# Designing a minibinder for the DUF6916 domain-containing protein of Methylobacter tundripaludum

Target sequence: MEMMAIDDFAPNKDKVYTAPLIDGSALELRLTAVEALPAVEKPGNWPQSLPFRDAPFRLTFVGPAEIRLADGMVSMLDGNGGVLQIGLAAFAQDENGIYYRATFN

Starting binder sequence: SERLRLIYKAIIEAKKVANPEIREKLSEYAKFIKKVLAGKEEEATLAYYFYAIKNEVMLLANQDPELKEYLYKNHGEVLRMN

Every structure and binding effect here is a computed estimate that only experiments could confirm.

## Design 1: L59→M

Binder L59 sits in helix 3, with unknown contacts because the starting design has no reliable pose on the target. What does L59→M do?

Prediction: Binding is essentially unchanged, and the starting design remains the current lead. Exchanging one hydrophobic side chain for another leaves the pose unresolved.

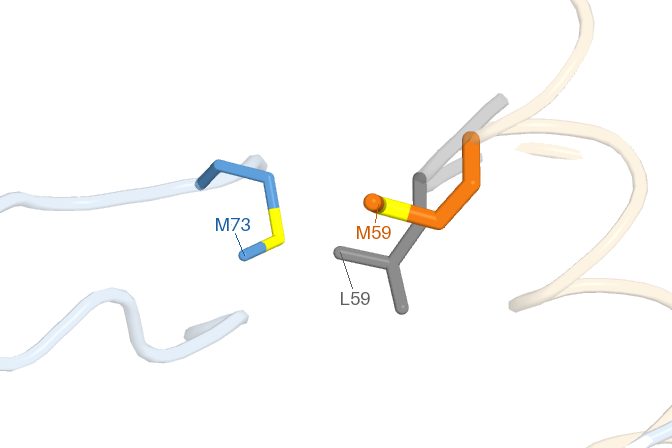
L59→M near target M73, with the old side chain gray, the new one orange and target residues blue. Only one of the repeated predictions is pictured each time, with dashes for its possible hydrogen bonds; the text counts only contacts that most of the models share.

## Design 2: N62→E

Binder N62, also in helix 3, likewise has no assignable contacts. How does N62→E fare?

Prediction: This design is predicted to bind more tightly and becomes the current lead. A credible pose emerges, with E62 resting against target M73. Glutamate's extra reach may help it meet the methionine.

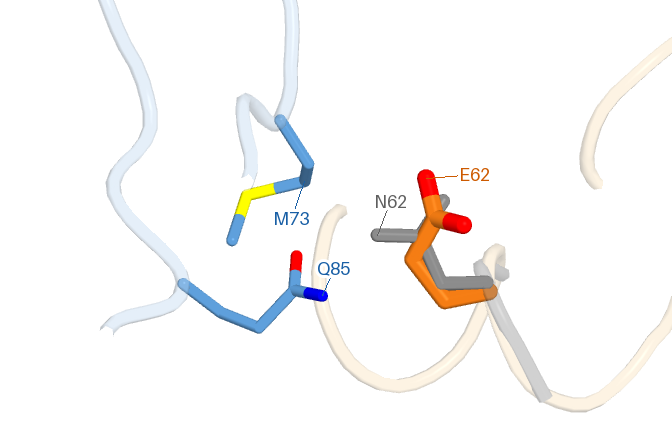
N62→E with target M73 and Q85.

## Design 3: A47→L

Binder A47, in helix 3, only grazes target N105. What follows from the larger side chain of A47→L?

Prediction: The calculation shows no real preference, so A47 stays. Leucine also just brushes N105, suggesting that the added bulk finds little to hold.

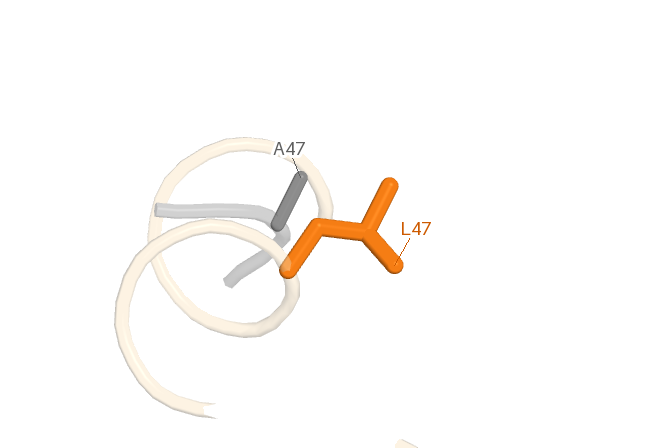
A47→L, with no target residue near enough to draw.

## Design 4: Y29→N + R80→Y

In helix 2, binder Y29 lies against target P47 and L50 and hydrogen-bonds to S49, including its backbone. Binder R80, in helix 4, touches target D71. What happens with Y29→N + R80→Y?

Prediction: Predicted binding is much weaker, and the lead stands. The pose becomes unreliable. Losing a ring against hydrophobic residues could explain this, as could losing a positive charge beside aspartate.

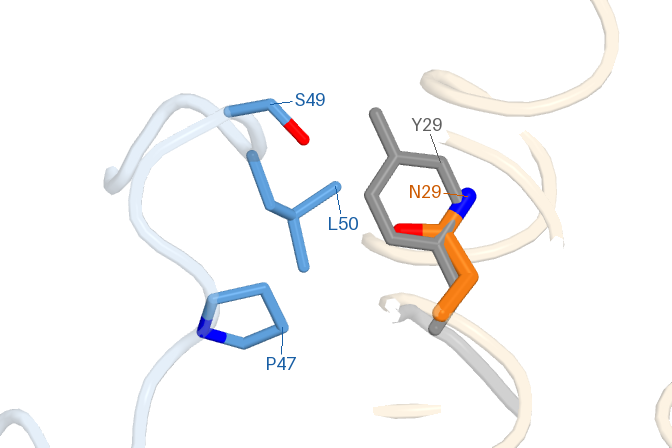
Y29→N, overlaid on the earlier design's pose, with target P47, S49 and L50.

## Design 5: Y48→R

Binder Y48, in helix 3, nestles among target V40, W46, F52, P56 and N105 and hydrogen-bonds to the R53 backbone. What is the effect of Y48→R?

Prediction: Binding comes out about the same, and Y48 is retained. Arginine keeps only the V40 contact. Elsewhere, binder Y29 loses a hydrogen bond to target S49, binder F32 leaves target P43, and binder A52 leaves target N105. The contacts do not explain why this costs so little.

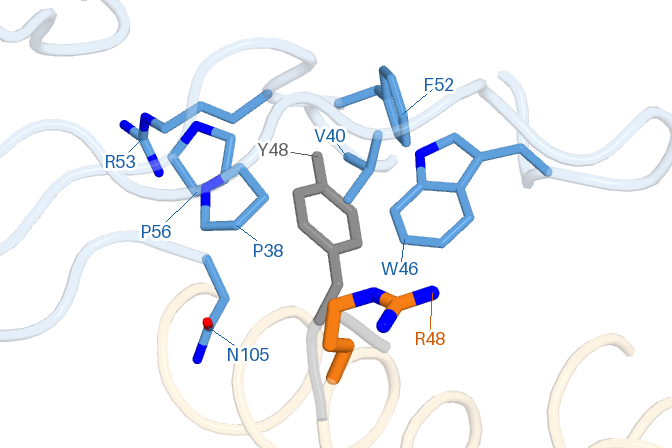
Y48→R with target V40, W46, F52, R53, P56 and N105.

## Design 6: Y29→T + F32→N

Binder Y29 meets target P47, S49 and L50, while its helix 2 neighbor F32 covers P43, N45, W46 and P47. How does the target respond to Y29→T + F32→N?

Prediction: The pair is strongly disfavored by the calculation and is dropped. No dependable pose remains. Small polar side chains probably cannot cover this proline-rich loop as rings do, though neither substitution is isolated.

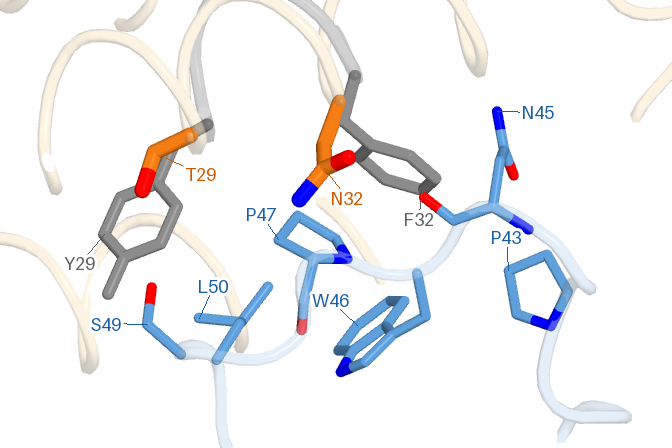
Y29→T + F32→N, overlaid on the earlier design's pose, with target P43, N45, W46, P47, S49 and L50.

## Design 7: E62→A + R80→Y

Binder E62 contacts target M73, and binder R80 contacts target D71. What comes of E62→A + R80→Y?

Prediction: This design is predicted to bind far more weakly, leaving the lead in place. Its placement on the target is uncertain. Alanine removes the glutamate that first brought a pose, but R80→Y also appeared in design 4, so either could be responsible.

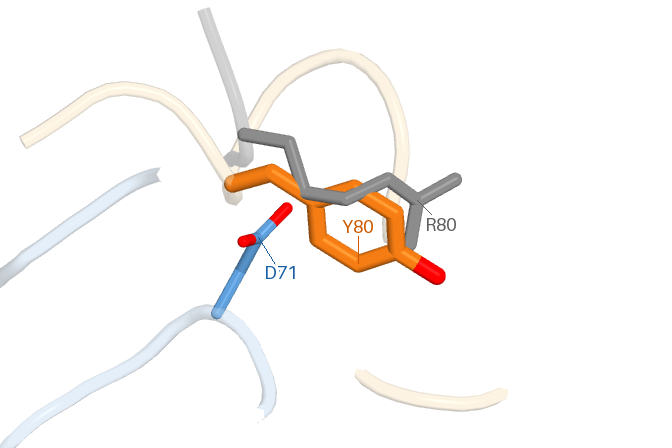
R80→Y, overlaid on the earlier design's pose, with target D71.

## Design 8: I53→T + E56→A

In helix 3, binder I53 touches target L50, and binder E56 lies along L50 and P51. Where does I53→T + E56→A take the design?

Prediction: Predicted binding drops sharply, and neither substitution is kept. The model cannot settle on a pose. Both side chains shrink, which plausibly leaves target L50 poorly covered.

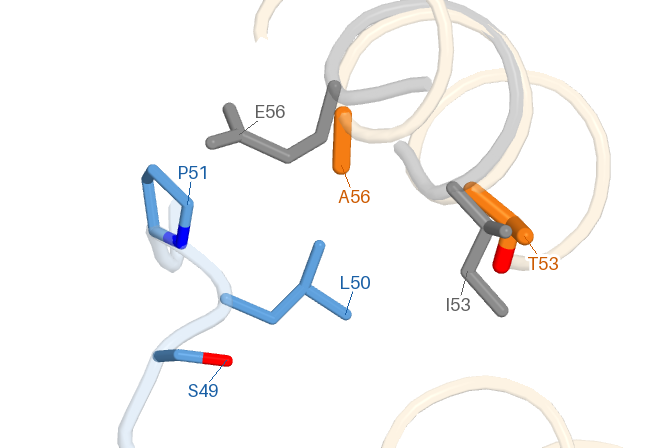
I53→T + E56→A, overlaid on the earlier design's pose, with target S49, L50 and P51.

## Design 9: Y29→F

Binder Y29 sets its ring against target P47 and L50 and hydrogen-bonds to S49. What does removing its hydroxyl with Y29→F do?

Prediction: Binding holds about level, and the lead keeps Y29. Phenylalanine preserves the P47 and L50 contacts without the S49 hydrogen bonds, suggesting that those bonds add little.

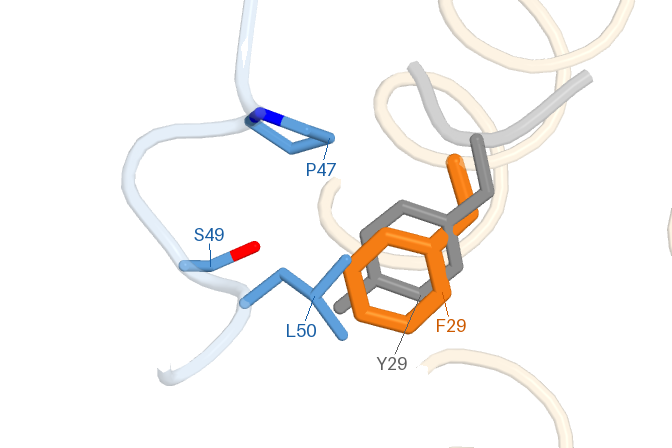
Y29→F with target P47, S49 and L50.

## Design 10: A47→G

Binder A47 makes only glancing contact with target N105. How does trimming it with A47→G play out?

Prediction: There is no appreciable change, so alanine stays. Glycine still skims N105. With both larger and smaller residues tolerated, this position appears peripheral.

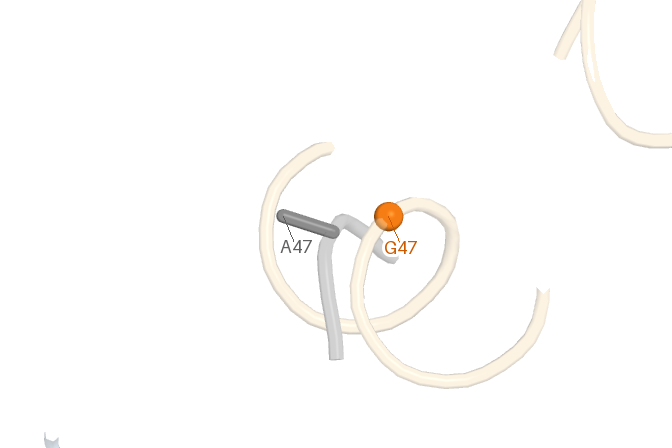
A47→G, with no target residue within drawing range.

## Design 11: Y51→W

Binder Y51, in helix 3, rests on target N105. What does the larger ring of Y51→W bring?

Prediction: The calculation heavily disfavors it, and the lead is unchanged. The pose is no longer trustworthy. Tryptophan's fused rings may be too bulky for the space beside N105.

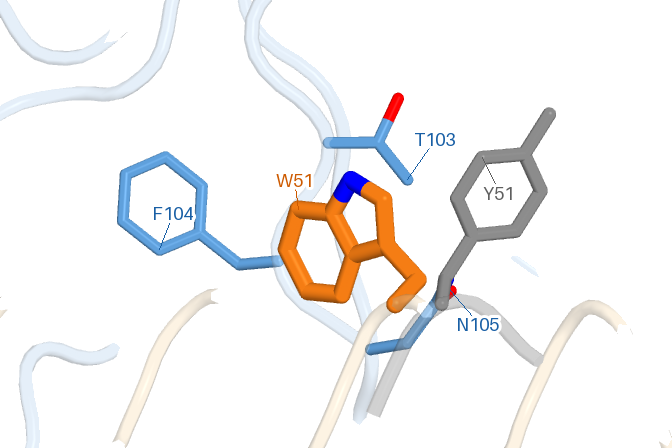
Y51→W with target T103, F104 and N105.

## Design 12: Y29→I + Y48→S

Binder Y29 contacts target P47, S49 and L50, and binder Y48 occupies the patch around V40, W46, F52 and P56. What results from Y29→I + Y48→S?

Prediction: Predicted binding is far weaker, and the pair is set aside. No clear pose survives. Each position tolerated a different substitution alone, but these smaller side chains together probably give up too much contact surface.

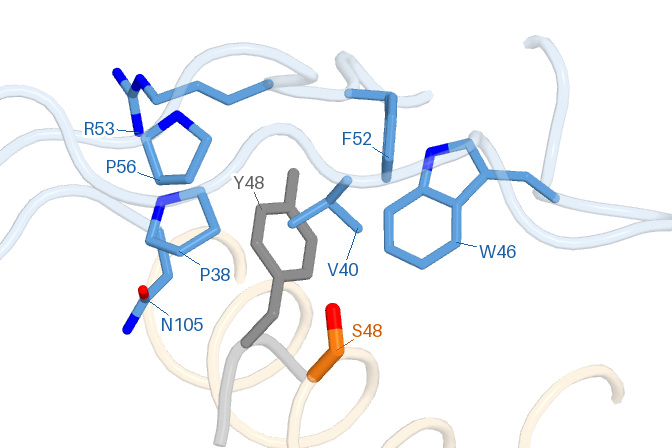
Y48→S with target V40, W46, F52, R53, P56 and N105.

## Design 13: Y51→F + N82→S

Binder Y51 touches target N105, and N82, in the binder's terminal loop, touches target A89. How does Y51→F + N82→S compare?

Prediction: Predicted binding is stronger, making this the current lead. F51 reaches target T103 as well as N105, while S82 contacts R101. A slimmer ring may sit better against this strand, consistent with the tryptophan result, but the gain could come from either substitution.

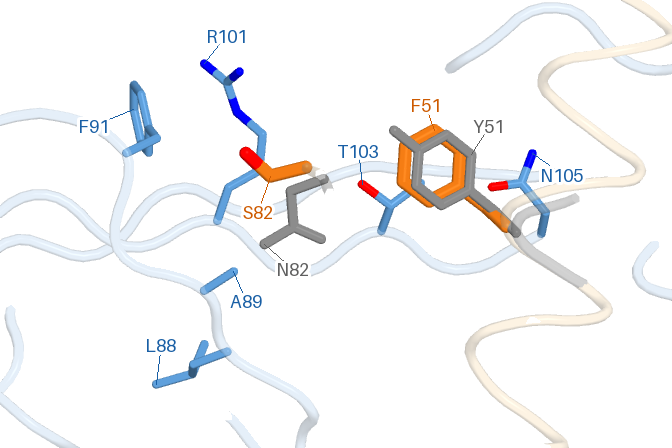
Y51→F + N82→S with target A89, R101, T103 and N105.

## Design 14: Y48→F

Binder Y48 contacts target V40, W46, F52, P56 and N105 and hydrogen-bonds to the R53 backbone. What changes with Y48→F?

Prediction: The substitution is favored by the calculation and joins the current lead. F48 keeps V40, F52, P56 and N105, while the hydrogen bond and, in this model, the W46 contact disappear. Burying a hydroxyl in this largely nonpolar patch may cost more than its bond repays.

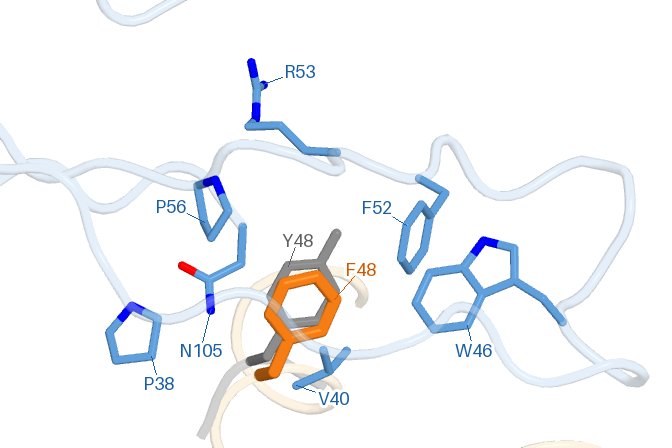
Y48→F with target V40, W46, F52, R53, P56 and N105.

## Design 15: T45→A + E56→M

In helix 3, binder T45 grazes target V40, and binder E56 lies against target L50 and P51. What does T45→A + E56→M do?

Prediction: The design is predicted to bind more tightly and takes over as the current lead. A45 still grazes V40, and M56 covers L50 and P51. Methionine plausibly suits these nonpolar partners better than glutamate, although its contribution is not isolated.

Elsewhere, binder E62 and Y72 gain hydrogen bonds to the backbones of target M73 and G72, respectively. Binder F51 and A52 lose contact with target N105, and binder I53 with target L50.

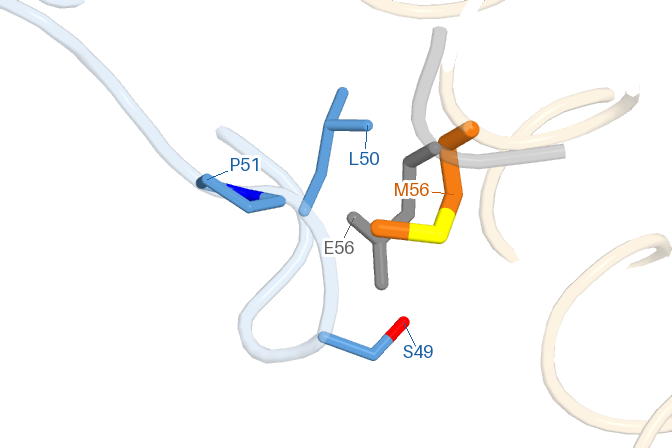
E56→M with target S49, L50 and P51.

## Design 16: L46→V + F48→H

Binder L46, in helix 3, has no consistent target contact. Binder F48 now touches target V40, W46, F52, P56 and N105. How does L46→V + F48→H fare?

Prediction: Binding is predicted to be much weaker, so the lead holds. V46 makes no lasting contact, and H48 loses target W46. Binder E62 and Y72 lose their hydrogen bonds to the target backbone, and Y72 leaves target D71. Binder E28 gains a bond to the target's S49 backbone and binder F51 and A52 regain N105, apparently without compensating.

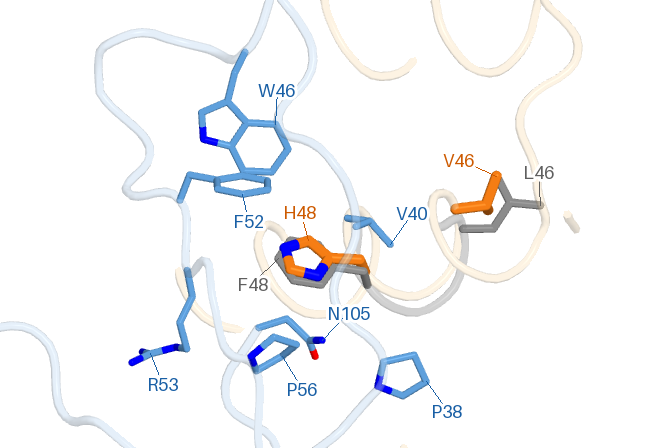
L46→V + F48→H with target V40, W46, F52, R53, P56 and N105.

## Design 17: F48→H

Binder F48 sits among target V40, W46, F52, P56 and N105. What does F48→H do alone?

Prediction: It is strongly disfavored by the calculation, and F48 stays. This substitution alone could therefore account for design 16. H48 hydrogen-bonds to target N105 but loses W46, and the backbone bonds made by binder E62 and Y72 vanish again. A smaller, polar ring may fit this patch poorly, yet polarity cannot be the whole story, since arginine was tolerated in an earlier lead.

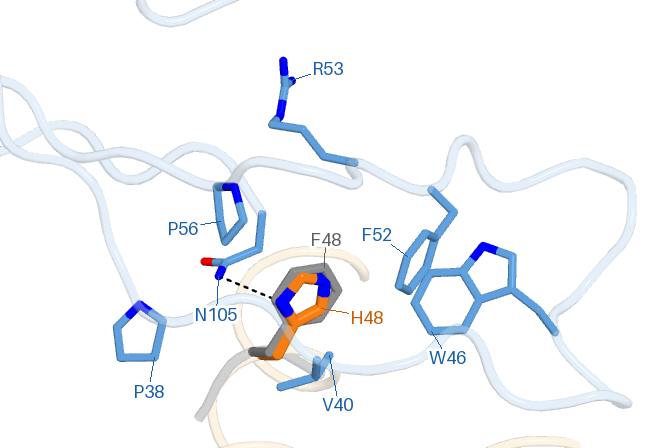
F48→H with target V40, W46, F52, R53, P56 and N105.

## Design 18: L59→M + Q63→E

Binder L59 now rests on target M73, while Q63, also in helix 3, has no regular target partner. What is the effect of L59→M + Q63→E?

Prediction: Predicted binding is weaker, and the lead is retained. M59 only brushes M73, and E63 finds no stable partner. Binder E62 and Y72 lose their bonds to the target backbone, though binder F51 and A52 regain target N105 and binder R80 gains contact with target D71. Looser packing at M73 or a new negative charge beside binder E62 could be responsible. Design 1 cannot settle this, because it had no reliable pose.

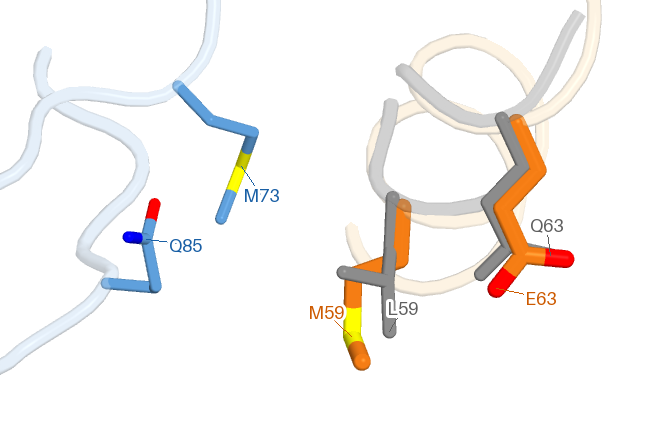
L59→M + Q63→E with target M73 and Q85.

## The best design and what this target wants

Design 15 is the best overall, carrying T45→A + Y48→F + Y51→F + E56→M + N62→E + N82→S. It has a confidently modeled interface and is predicted to bind far more tightly than the start.

Final binder sequence: SERLRLIYKAIIEAKKVANPEIREKLSEYAKFIKKVLAGKEEEAALAFYFFAIKNMVMLLAEQDPELKEYLYKNHGEVLRMS

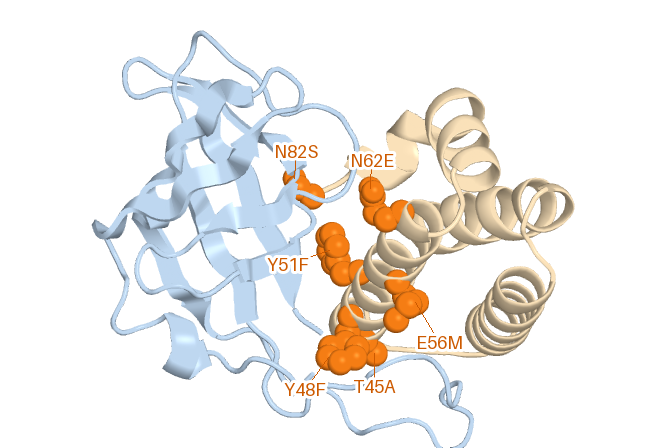
The final complex, with the target pale blue, the binder pale orange and side chains that differ from the start as orange spheres.

The predictions favor broad nonpolar coverage of the target loop from V40 to P56. Binder Y29, F32, F48 and Y49 supply rings there, with M56 against target L50 and P51. Position 29 accepts tyrosine or phenylalanine, while position 48 does best with phenylalanine. Along the neighboring strand, binder F51 meets target T103, binder N55 hydrogen-bonds to that residue's backbone, and binder S82 touches target R101.

At target D71, G72 and M73, the favored design mixes packing with polar bonds. Binder M58 and L59 press on M73, E62 and Y72 hydrogen-bond to the target backbone, and R80 forms a salt bridge with D71. Of these, glutamate at 62 has the clearest support, having improved predicted binding on its own.

The calculations argue against tryptophan at binder position 51 and histidine at 48. They also disfavor paired substitutions that shrink Y29 with F32 or Y48, shrink I53 with E56, replace R80 alongside Y29 or E62, or combine M59 with E63. Changing the size of binder residue 47 offers no predicted benefit.